Scientist: The target is the protease M15 domain of Lysin A.

Target sequence: MSLGTPFGKYRGWRGDPTWMAEVIRAAGLPVVEHAGWRERGHGDFLDIRGVLCHHTAGGGANDWRIVQNGRPDLPGPLAQLVLEKDGTVRIIAVGVCWHAGRGAWPGWPTNNANYHTIGIEAVSRGDGKDWTAVQLRNYRILCAALLNALGLEGV

Starting binder: MNEIVFKSKLPDKDGRPLAVIVSKDEDKSNKGVKRSEKDLNILRKLFKDGGLKEVSEEEAKELLR

Predicted structure:
């Protein structure tokens, strides 16, 4: 199955993944580009080492608002991408988002994962009972498309 | 470890393998609601069927260092 983007088109990319809309659409996924996404972020990426997958915990239609605008204790944007239950991919932000906690892994206080990972917030309660089939299909394709563009084999 | 880490199969070349990292909870500050084991196993199957390989905590620390 073709992911639409040539393998490794963005291999060695440093900085904000400005190519996300192109790559995700090329993989055949429906995309909503949020206004201002190309200017939204807390800073610029370094080298991109992967994708980090969270769930929103609410599982509802308004969860993307929290991802874009944040919470009282954590300013938005909180992730670059939101995956809706209907399989739509919302692009929230191009730059760094607060989706990986400091010190989540030993040694990461000096190598903050927020600067190295594209964050995906899938709309889900987290109980294994509210995934839709199209959401899971598009989740796998989304991750595969991003890694393929960056030059990941084996997807 | 609060994450499950999957890696691609990469040839031994000059680059690091790229990873899919699944957080076990929603909270970016490590205080969040945990995902059920049922939910995590759905995602393990999803990414394993996609050709990725789950790695040990020791390997994940090395991969992501």
């Amino acid at each position: 199955m073709s992911l639409g983007t040539p393998f490794g088109k963005y291999r060695g990319w440093r900085g904000d993944p400005t190519w996300m809309a192109e790559v995700i659409r090329a993989a055949g996924l429906p995309v909503v580009e949020h206004a201002g996404w190309r200017e939204r972020g807390h800073g610029d990426f370094l080298d991109i080492r992967g994708v980090l997958c969270h769930h929103t915990a609410g599982g509802g239609a308004n969860d993307w608002r929290i991802v874009q605008n944040g919470r009282p204790d954590l300013p938005g944007p909180l992730a670059q991408l939101v995956l809706e239950k209907d399989g739509t991919v919302r692009i929230i932000a191009v730059g760094v988002c607060w989706h990986a906690g400091r010190g989540a892994w030993p040694g990461w206080p000096t190598n903050n994962a927020n600067y190295h990972t594209i964050g995906i917030e899938a709309v889900s309660r987290g109980d294994g009972k509210d995934w839709t089939a199209v959401q899971l299909r598009n989740y796998r394709i989304l991750c595969a498309a991003l890694l393929n563009a960056l030059g990941l084999e084996g997807v | 470890m609060n994450e499950i880490v999957f890696k691609s199969k990469l040839p031994d070349k000059d680059g690091r393998p790229l990873a899919v990292i699944v957080s076990k909870d929603e909270d970016k500050s490590n205080k969040g609601v945990k995902r059920s084991e049922k939910d995590l196993n759905i995602l393990r199957k999803l990414f394993k069927d996609g050709g990725l390989k789950e790695v040990s905590e020791e390997e994940a620390k090395e991969l992501l260092r």

Colleague: Every structure here is computed, and every effect comes from comparing predicted interfaces rather than from measurement.

Scientist: What do the binder edits p.Glu26Leu and p.Lys28Val do?

Colleague: Both sit in a loop, where Glu26 rests on the target's His55 and Ala57, and Lys28 touches its His99 and forms a salt bridge with its Glu121. Predicted binding is about the same, so the start remains the baseline. Leu26 keeps Ala57, and Val28 meets target His54, Leu78 and His99, perhaps offsetting the lost salt bridge.

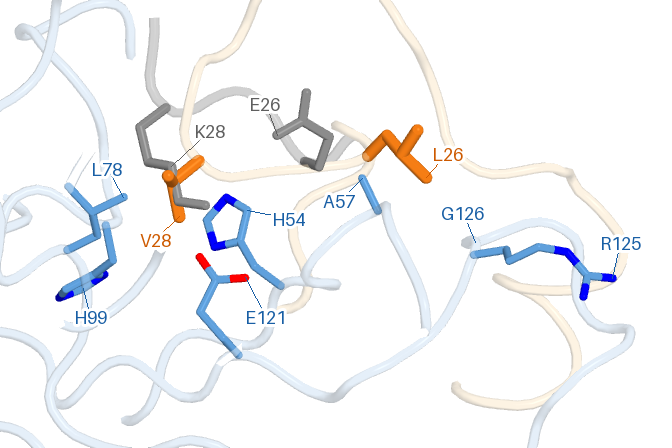
Edits p.Lys28Val and p.Glu26Leu, with old side chains gray, new ones orange, and target residues including His54, Ala57, Leu78 and His99 blue. Throughout, dashed lines are the polar contacts of just the one model drawn; the discussion ignores those that don't recur across predictions.

Scientist: What about p.Asn30Lys with p.Asp39Thr?

Colleague: Loop residue Asn30 has no stable partner. Asp39, in the first helix, lies against target Gly126 and Gly128 and hydrogen-bonds to Trp131. This mutant is predicted to bind far more weakly and is dropped. It cannot be placed reliably on the target, so its contacts are unknown. Losing the carboxylate's hydrogen bond is a plausible cause, though the edits are not separated.

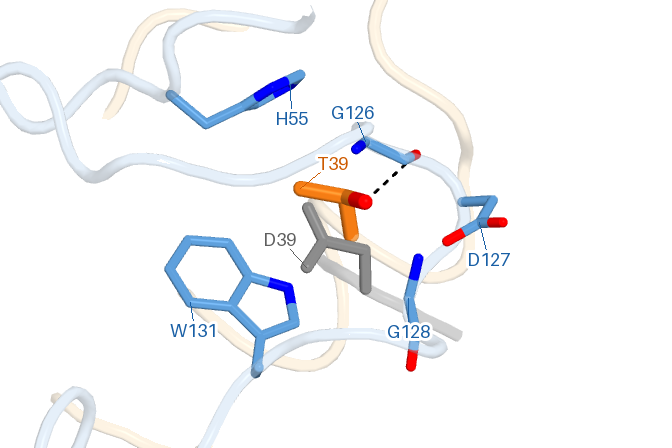
Edit p.Asp39Thr with target Gly126, Gly128 and Trp131.

Scientist: And p.Glu3Asp with p.Gly50Asn?

Colleague: Glu3, on the first strand, leans on target Trp105, while the binder's Gly50, in the first helix, only grazes target Arg140, Gly154 and Val155. Modelled binding is weaker, and the baseline stands. Asp3 hydrogen-bonds to Trp105 and Asn50 to Arg140, but the binder's loop loses contacts with target Ala57 and His99. The new bonds may not repay the cost of taking polar groups out of water.

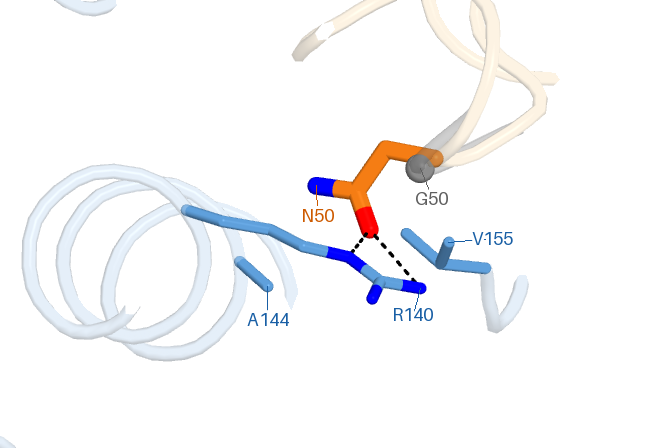
Edit p.Gly50Asn with target Arg140, Ala144 and Val155.

Scientist: How do p.Arg35Met and p.Leu46Val fare?

Colleague: Loop residue Arg35 touches target His55, and Leu46 reaches from the first helix to target Leu136, Tyr139 and Arg140. The prediction is weaker binding, so neither is kept. Met35 retains His55, but Val46 misses Tyr139. Valine may be too short, and it suits helices less well, although removing the arginine could also matter.

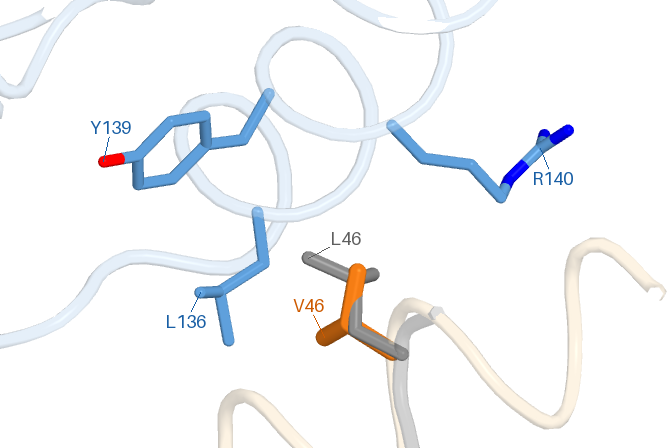
Edit p.Leu46Val with target Leu136, Tyr139 and Arg140.

Scientist: What happens with p.Arg16Val and p.Ile21Val?

Colleague: Arg16, in a loop, lies against target Arg49 despite their like charges. Ile21, on the second strand, pairs its backbone with target Val51 and Cys53 and touches Leu52 and Trp105. Computed binding weakens, and the mutant is set aside. Val16 makes no lasting contact, while Val21 keeps the pairing and Leu52 but loses Trp105. Lost packing probably outweighs any relief from charge repulsion.

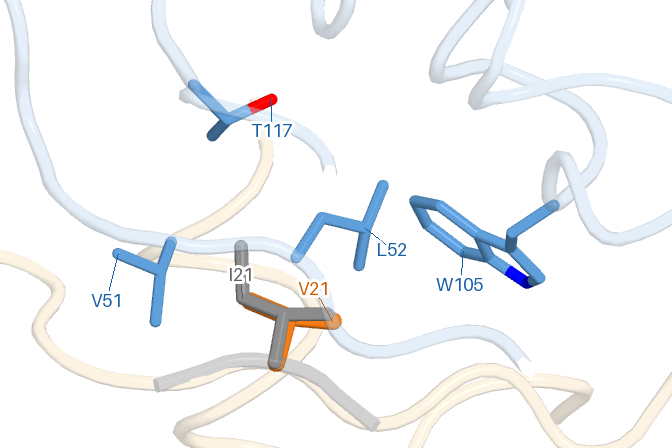
Edit p.Ile21Val with target Val51, Leu52 and Trp105.

Scientist: What of the neighboring loop edits p.Glu26Asp and p.Asp27Ser?

Colleague: Glu26 contacts target His55 and Ala57, whereas Asp27 just brushes target Arg71. Predicted binding is stronger, and this mutant becomes the baseline. Asp26 only skims target His54, but Ser27 hydrogen-bonds to target Glu121, and binder Val33 picks up Ala57. Removing a negative charge at position 27 may let the loop approach that glutamate, though neither edit is tested alone.

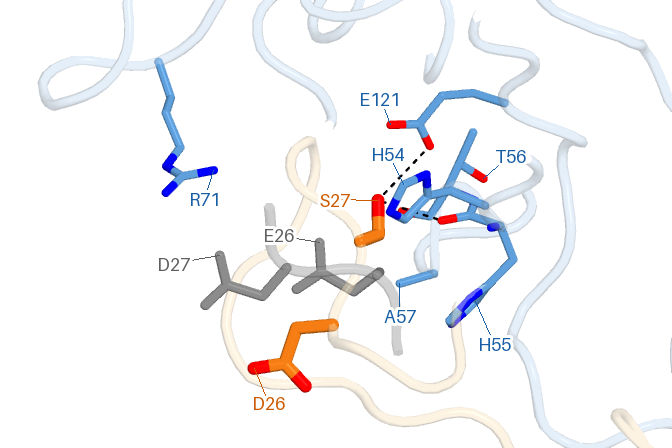
Edits p.Asp27Ser and p.Glu26Asp with target His54, Ala57, Arg71 and Glu121.

Scientist: From there, what do p.Val33Phe and p.Phe47Leu do?

Colleague: Loop residue Val33 sits on target Ala57, and Phe47, in the first helix, on target Cys143. The pair weakens predicted binding and is discarded. Phe33 hardly reaches target His55, Leu47 has no consistent partner, and binder Leu46 loses target Tyr139. A phenyl ring may fit poorly at 33 while supplying useful reach at 47.

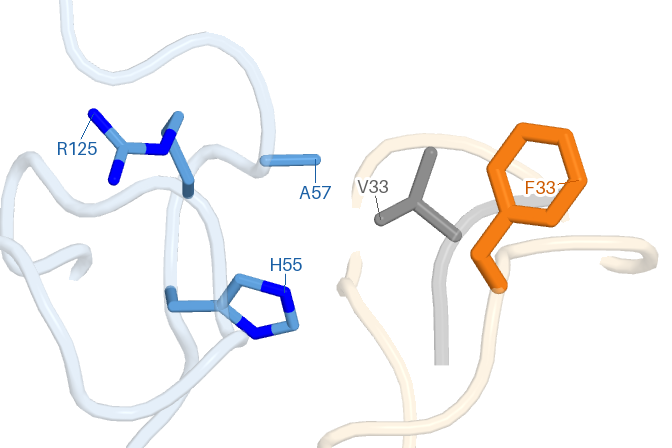
Edit p.Val33Phe with target His55, Ala57 and Arg125.

Scientist: And p.Ser27Lys with p.Val33His?

Colleague: In the baseline loop, Ser27 bonds to target Glu121 and Val33 touches target Ala57. Modelled binding hardly changes, so the baseline stays. Lys27 makes only glancing contacts, while His33 keeps Ala57 and hydrogen-bonds to target His55. Either the gains balance the losses or the serine's bond is dispensable.

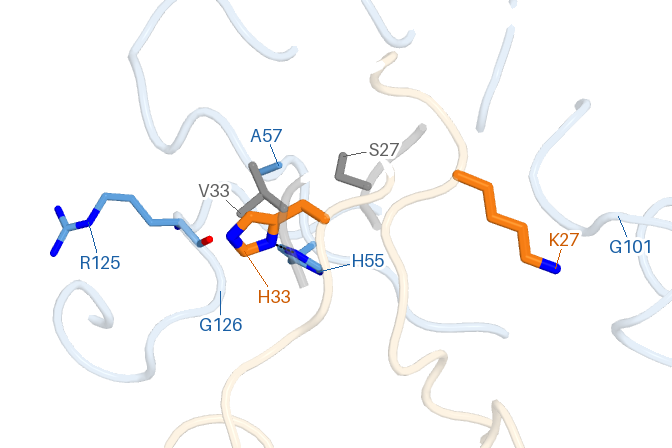
Edits p.Ser27Lys and p.Val33His with target His55, Ala57 and Gly101, the old binder overlaid on the new pose.

Scientist: How about p.Ala19Leu with p.Lys28Ile?

Colleague: Ala19, on the second strand, pairs its backbone with target Arg49 and Val51. In this baseline, Lys28 touches target Leu74 and His99, and its backbone bonds to Arg71. The mutant is predicted to bind more strongly, and both edits carry forward. Leu19 keeps the pairing, binder Leu18 gains target Leu147, and Ile28 settles against target Thr56, Ile66 and Leu78. That largely nonpolar patch plausibly suits isoleucine, but the gain could equally come from the strand.

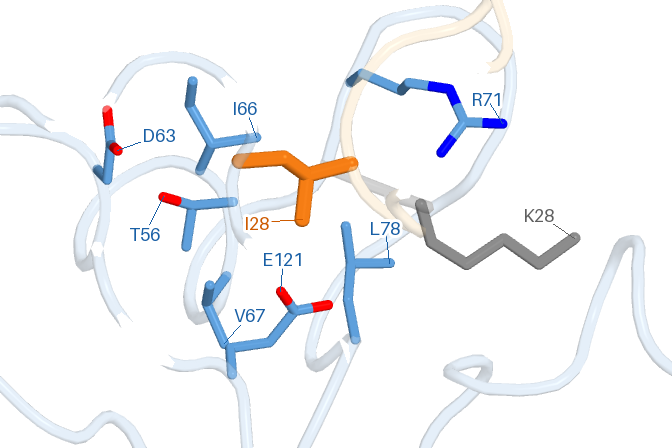
Edit p.Lys28Ile with target Thr56, Ile66 and Leu78.

Scientist: What comes of p.Leu19Pro and p.Ser27Asn?

Colleague: Leu19 makes those strand bonds, while Ser27 touches target His54 and His99 and bonds to Arg71 and Glu121. Expected binding is similar, and neither edit is adopted. Proline lacks an amide hydrogen and loses the bond to target Arg49, keeping the one to Val51. Asn27 adds a bond to the backbone of target His99, which may compensate.

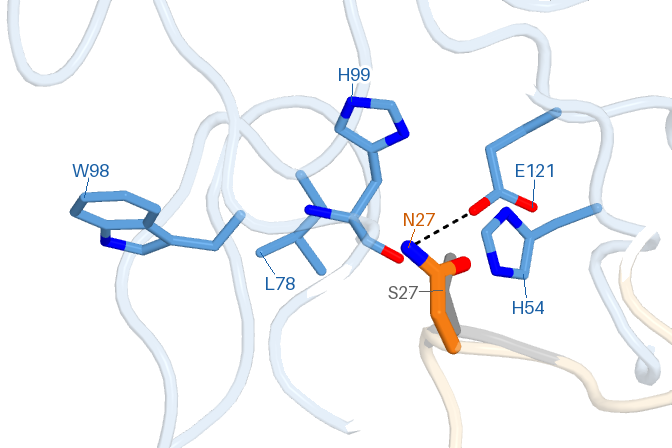
Edit p.Ser27Asn with target His54, His99 and Glu121.

Scientist: And p.Pro11Lys with p.Asp26Glu?

Colleague: Both are loop positions: Pro11 has no regular contact, and Asp26 now rests on target His55 and Ala57. Computed binding is stronger, making this the baseline. The restored Glu26 has no steady partner, but Lys11 touches target Val155 and bonds through its backbone to target Arg11 and Leu152. Binder Lys9 and Leu10 gain contacts too. Replacing proline frees a backbone amide, which may matter more than the added charge, although the pairing of edits leaves the credit uncertain.

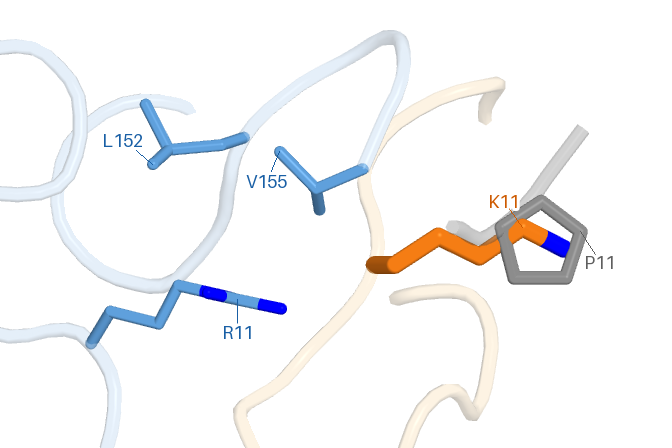
Edit p.Pro11Lys with target Arg11, Leu152 and Val155, the old binder overlaid on the new pose.

Scientist: What do p.Lys13Ser and p.Leu46Ile do?

Colleague: Loop residue Lys13 touches target Gly12, and Leu46 spans target Leu136, Tyr139 and Arg140. Predicted binding holds level, leaving the baseline in place. Ser13 makes only faint contact. Ile46 loses Arg140 but keeps Leu136 and Tyr139, suggesting that isoleucine has enough nonpolar bulk where valine may not.

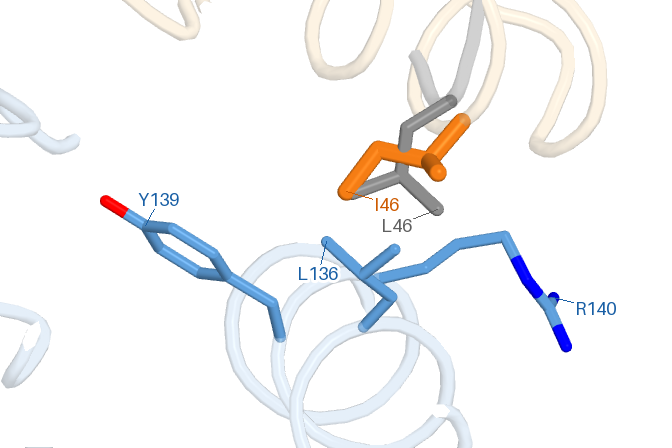
Edit p.Leu46Ile with target Leu136, Tyr139 and Arg140.

Scientist: What about p.Lys13Asp with p.Lys61Ala?

Colleague: Lys13 meets target Gly12, and Lys61, in the second helix, meets target Pro106. There is no clear change in modelled binding, so neither is retained. Ala61 still touches Pro106, and Asp13 forms a salt bridge with target Arg14. Binder Asp12 and Asp14 now lie near target Asp47, and that repulsion may cancel the benefit.

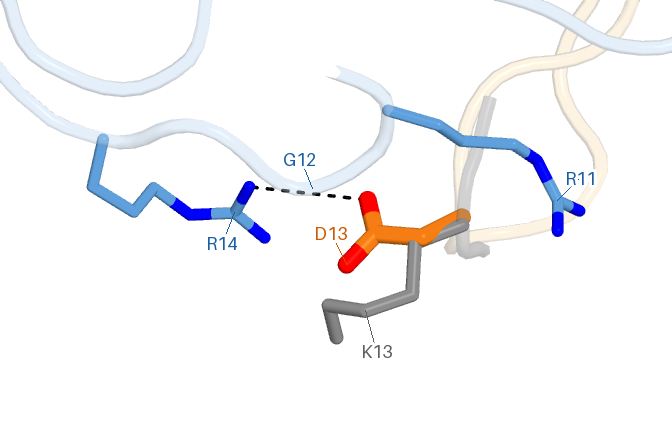
Edit p.Lys13Asp with target Arg11, Gly12 and Arg14.

Scientist: How do the loop edits p.Leu10Glu and p.Asn30Arg compare?

Colleague: Leu10 lies along target Leu147, Asn148 and Gly151 through Glu153. Asn30 bonds to the backbone of target Thr56 and touches Ala57. The mutant is expected to bind about as well as the baseline, which stays. Glu10 loses Leu147 and sits near the like-charged Glu153, while Arg30 adds a salt bridge to target Asp63. These effects may offset each other.

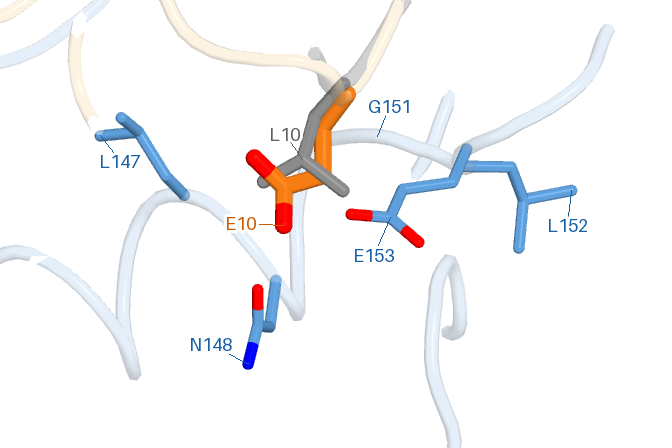
Edit p.Leu10Glu with target Leu147, Leu152 and Glu153.

Scientist: And p.Arg35Lys with p.Leu64Ile?

Colleague: Arg35 touches target His55 and bonds to the backbone of Cys53. Leu64, in the second helix, rests on target Trp105 and Trp108, with a backbone bond to the latter. Predicted binding is essentially unchanged, and the baseline remains. Lys35 bonds to His55 instead, and Ile64 loses its backbone bond but touches both tryptophans. Preserving charge and nonpolar bulk appears sufficient here.

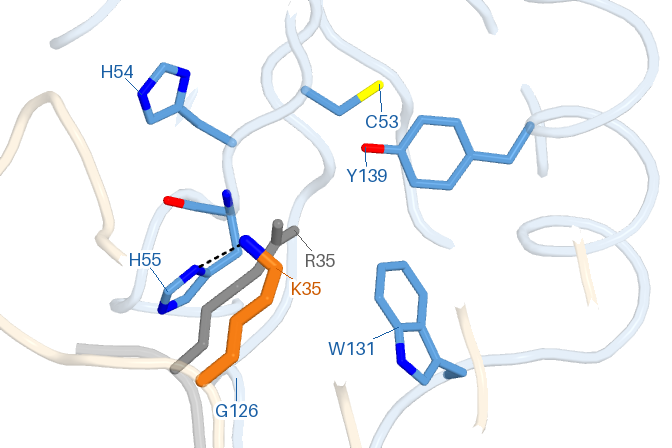
Edit p.Arg35Lys with target Cys53, His54 and His55.

Scientist: What happens with p.Ile28Glu and p.Lys38Arg?

Colleague: Ile28 now touches target His54, Leu78 and His99, with a backbone bond to Arg71. Lys38, in the first helix, touches target Gly128. Computed binding comes out much the same, so the edits are not taken up. Glu28 leaves Leu78 and forms a salt bridge with Arg71, while Arg38 bonds to the backbone of Gly128. Position 28 seems able to trade nonpolar packing for charge pairing, unless Arg38 masks a loss.

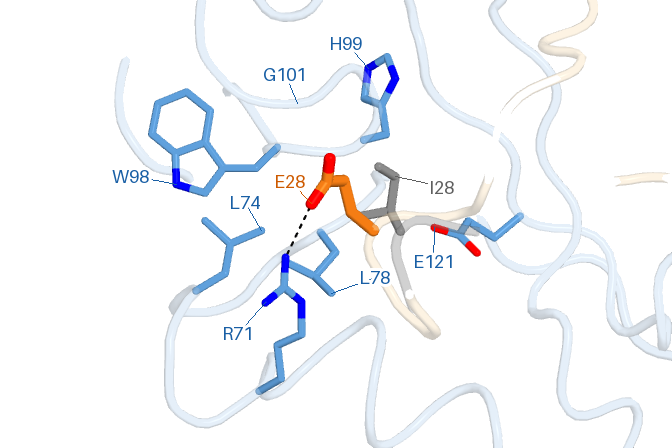
Edit p.Ile28Glu with target Arg71, Leu74, Leu78 and His99.

Scientist: What about p.Ile21Leu with p.Asp39Ile?

Colleague: Ile21 pairs with the target strand and touches its Leu52 and Trp105. Asp39 sits against target Gly126 and Gly128 and bonds to Trp131. Predicted binding is far weaker, and the mutant is rejected. The binder shifts, Leu21 loses Trp105, and Ile39 scarcely contacts Trp131. An isoleucine side chain cannot accept a hydrogen bond, and both mutants lacking Asp39 fare very poorly. That implicates the aspartate, though each carries another edit.

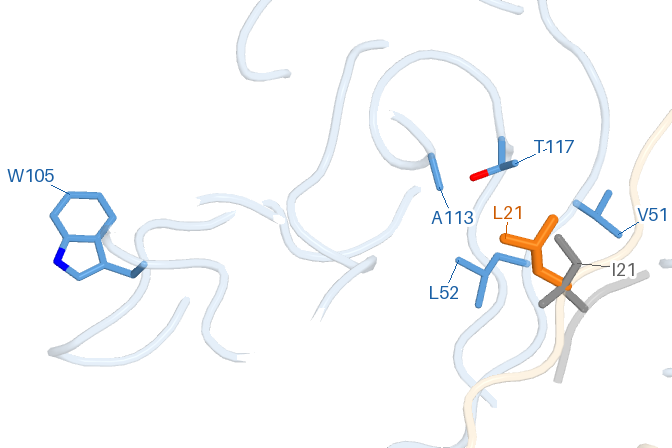
Edit p.Ile21Leu with target Val51, Leu52 and Trp105.

Scientist: Which design is best overall?

Colleague: The current baseline, predicted to bind far more strongly than the start, with a confidently modelled interface. It carries p.Pro11Lys, p.Ala19Leu, p.Asp27Ser and p.Lys28Ile, with position 26 back to glutamate.

Its sequence: MNEIVFKSKLKDKDGRPLLVIVSKDESISNKGVKRSEKDLNILRKLFKDGGLKEVSEEEAKELLR

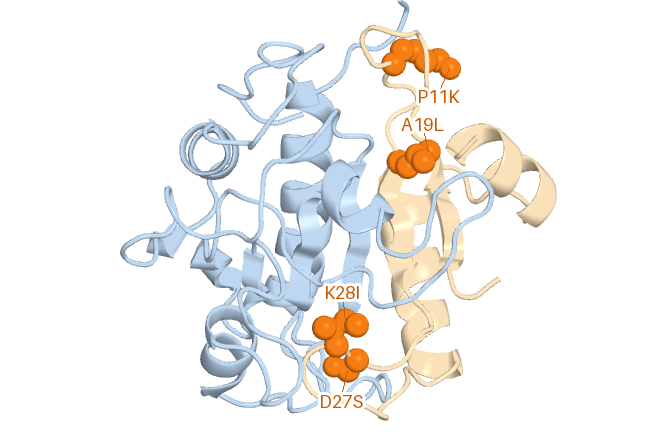
The final complex, with the target pale blue, the binder pale orange and side chains that differ from the start as orange spheres.

Scientist: What does this target want from a binder?

Colleague: The predictions favor a strand whose backbone, at binder positions 19, 21 and 23, pairs with target Arg49, Val51 and Cys53, with isoleucine at 21 reaching target Trp105. In the first helix, they favor Asp39 bonded to target Trp131, leucine or isoleucine at 46 against target Leu136 and Tyr139, and Phe47 against target Cys143. Either leucine or isoleucine at 64 covers target Trp105 and Trp108.

In the binder's loops, they favor a free backbone amide at 11, a non-acidic residue at 27 and possibly a positive charge at 35. Positions 10, 13, 28 and 30 accept quite different side chains, and an extra salt bridge there does not ensure stronger predicted binding.

The changes to avoid are replacing Asp39, shortening the side chains at 21, 46 or 47, and putting leucine at 21 or phenylalanine at 33. Because every mutant pairs two edits, each of these preferences remains an inference.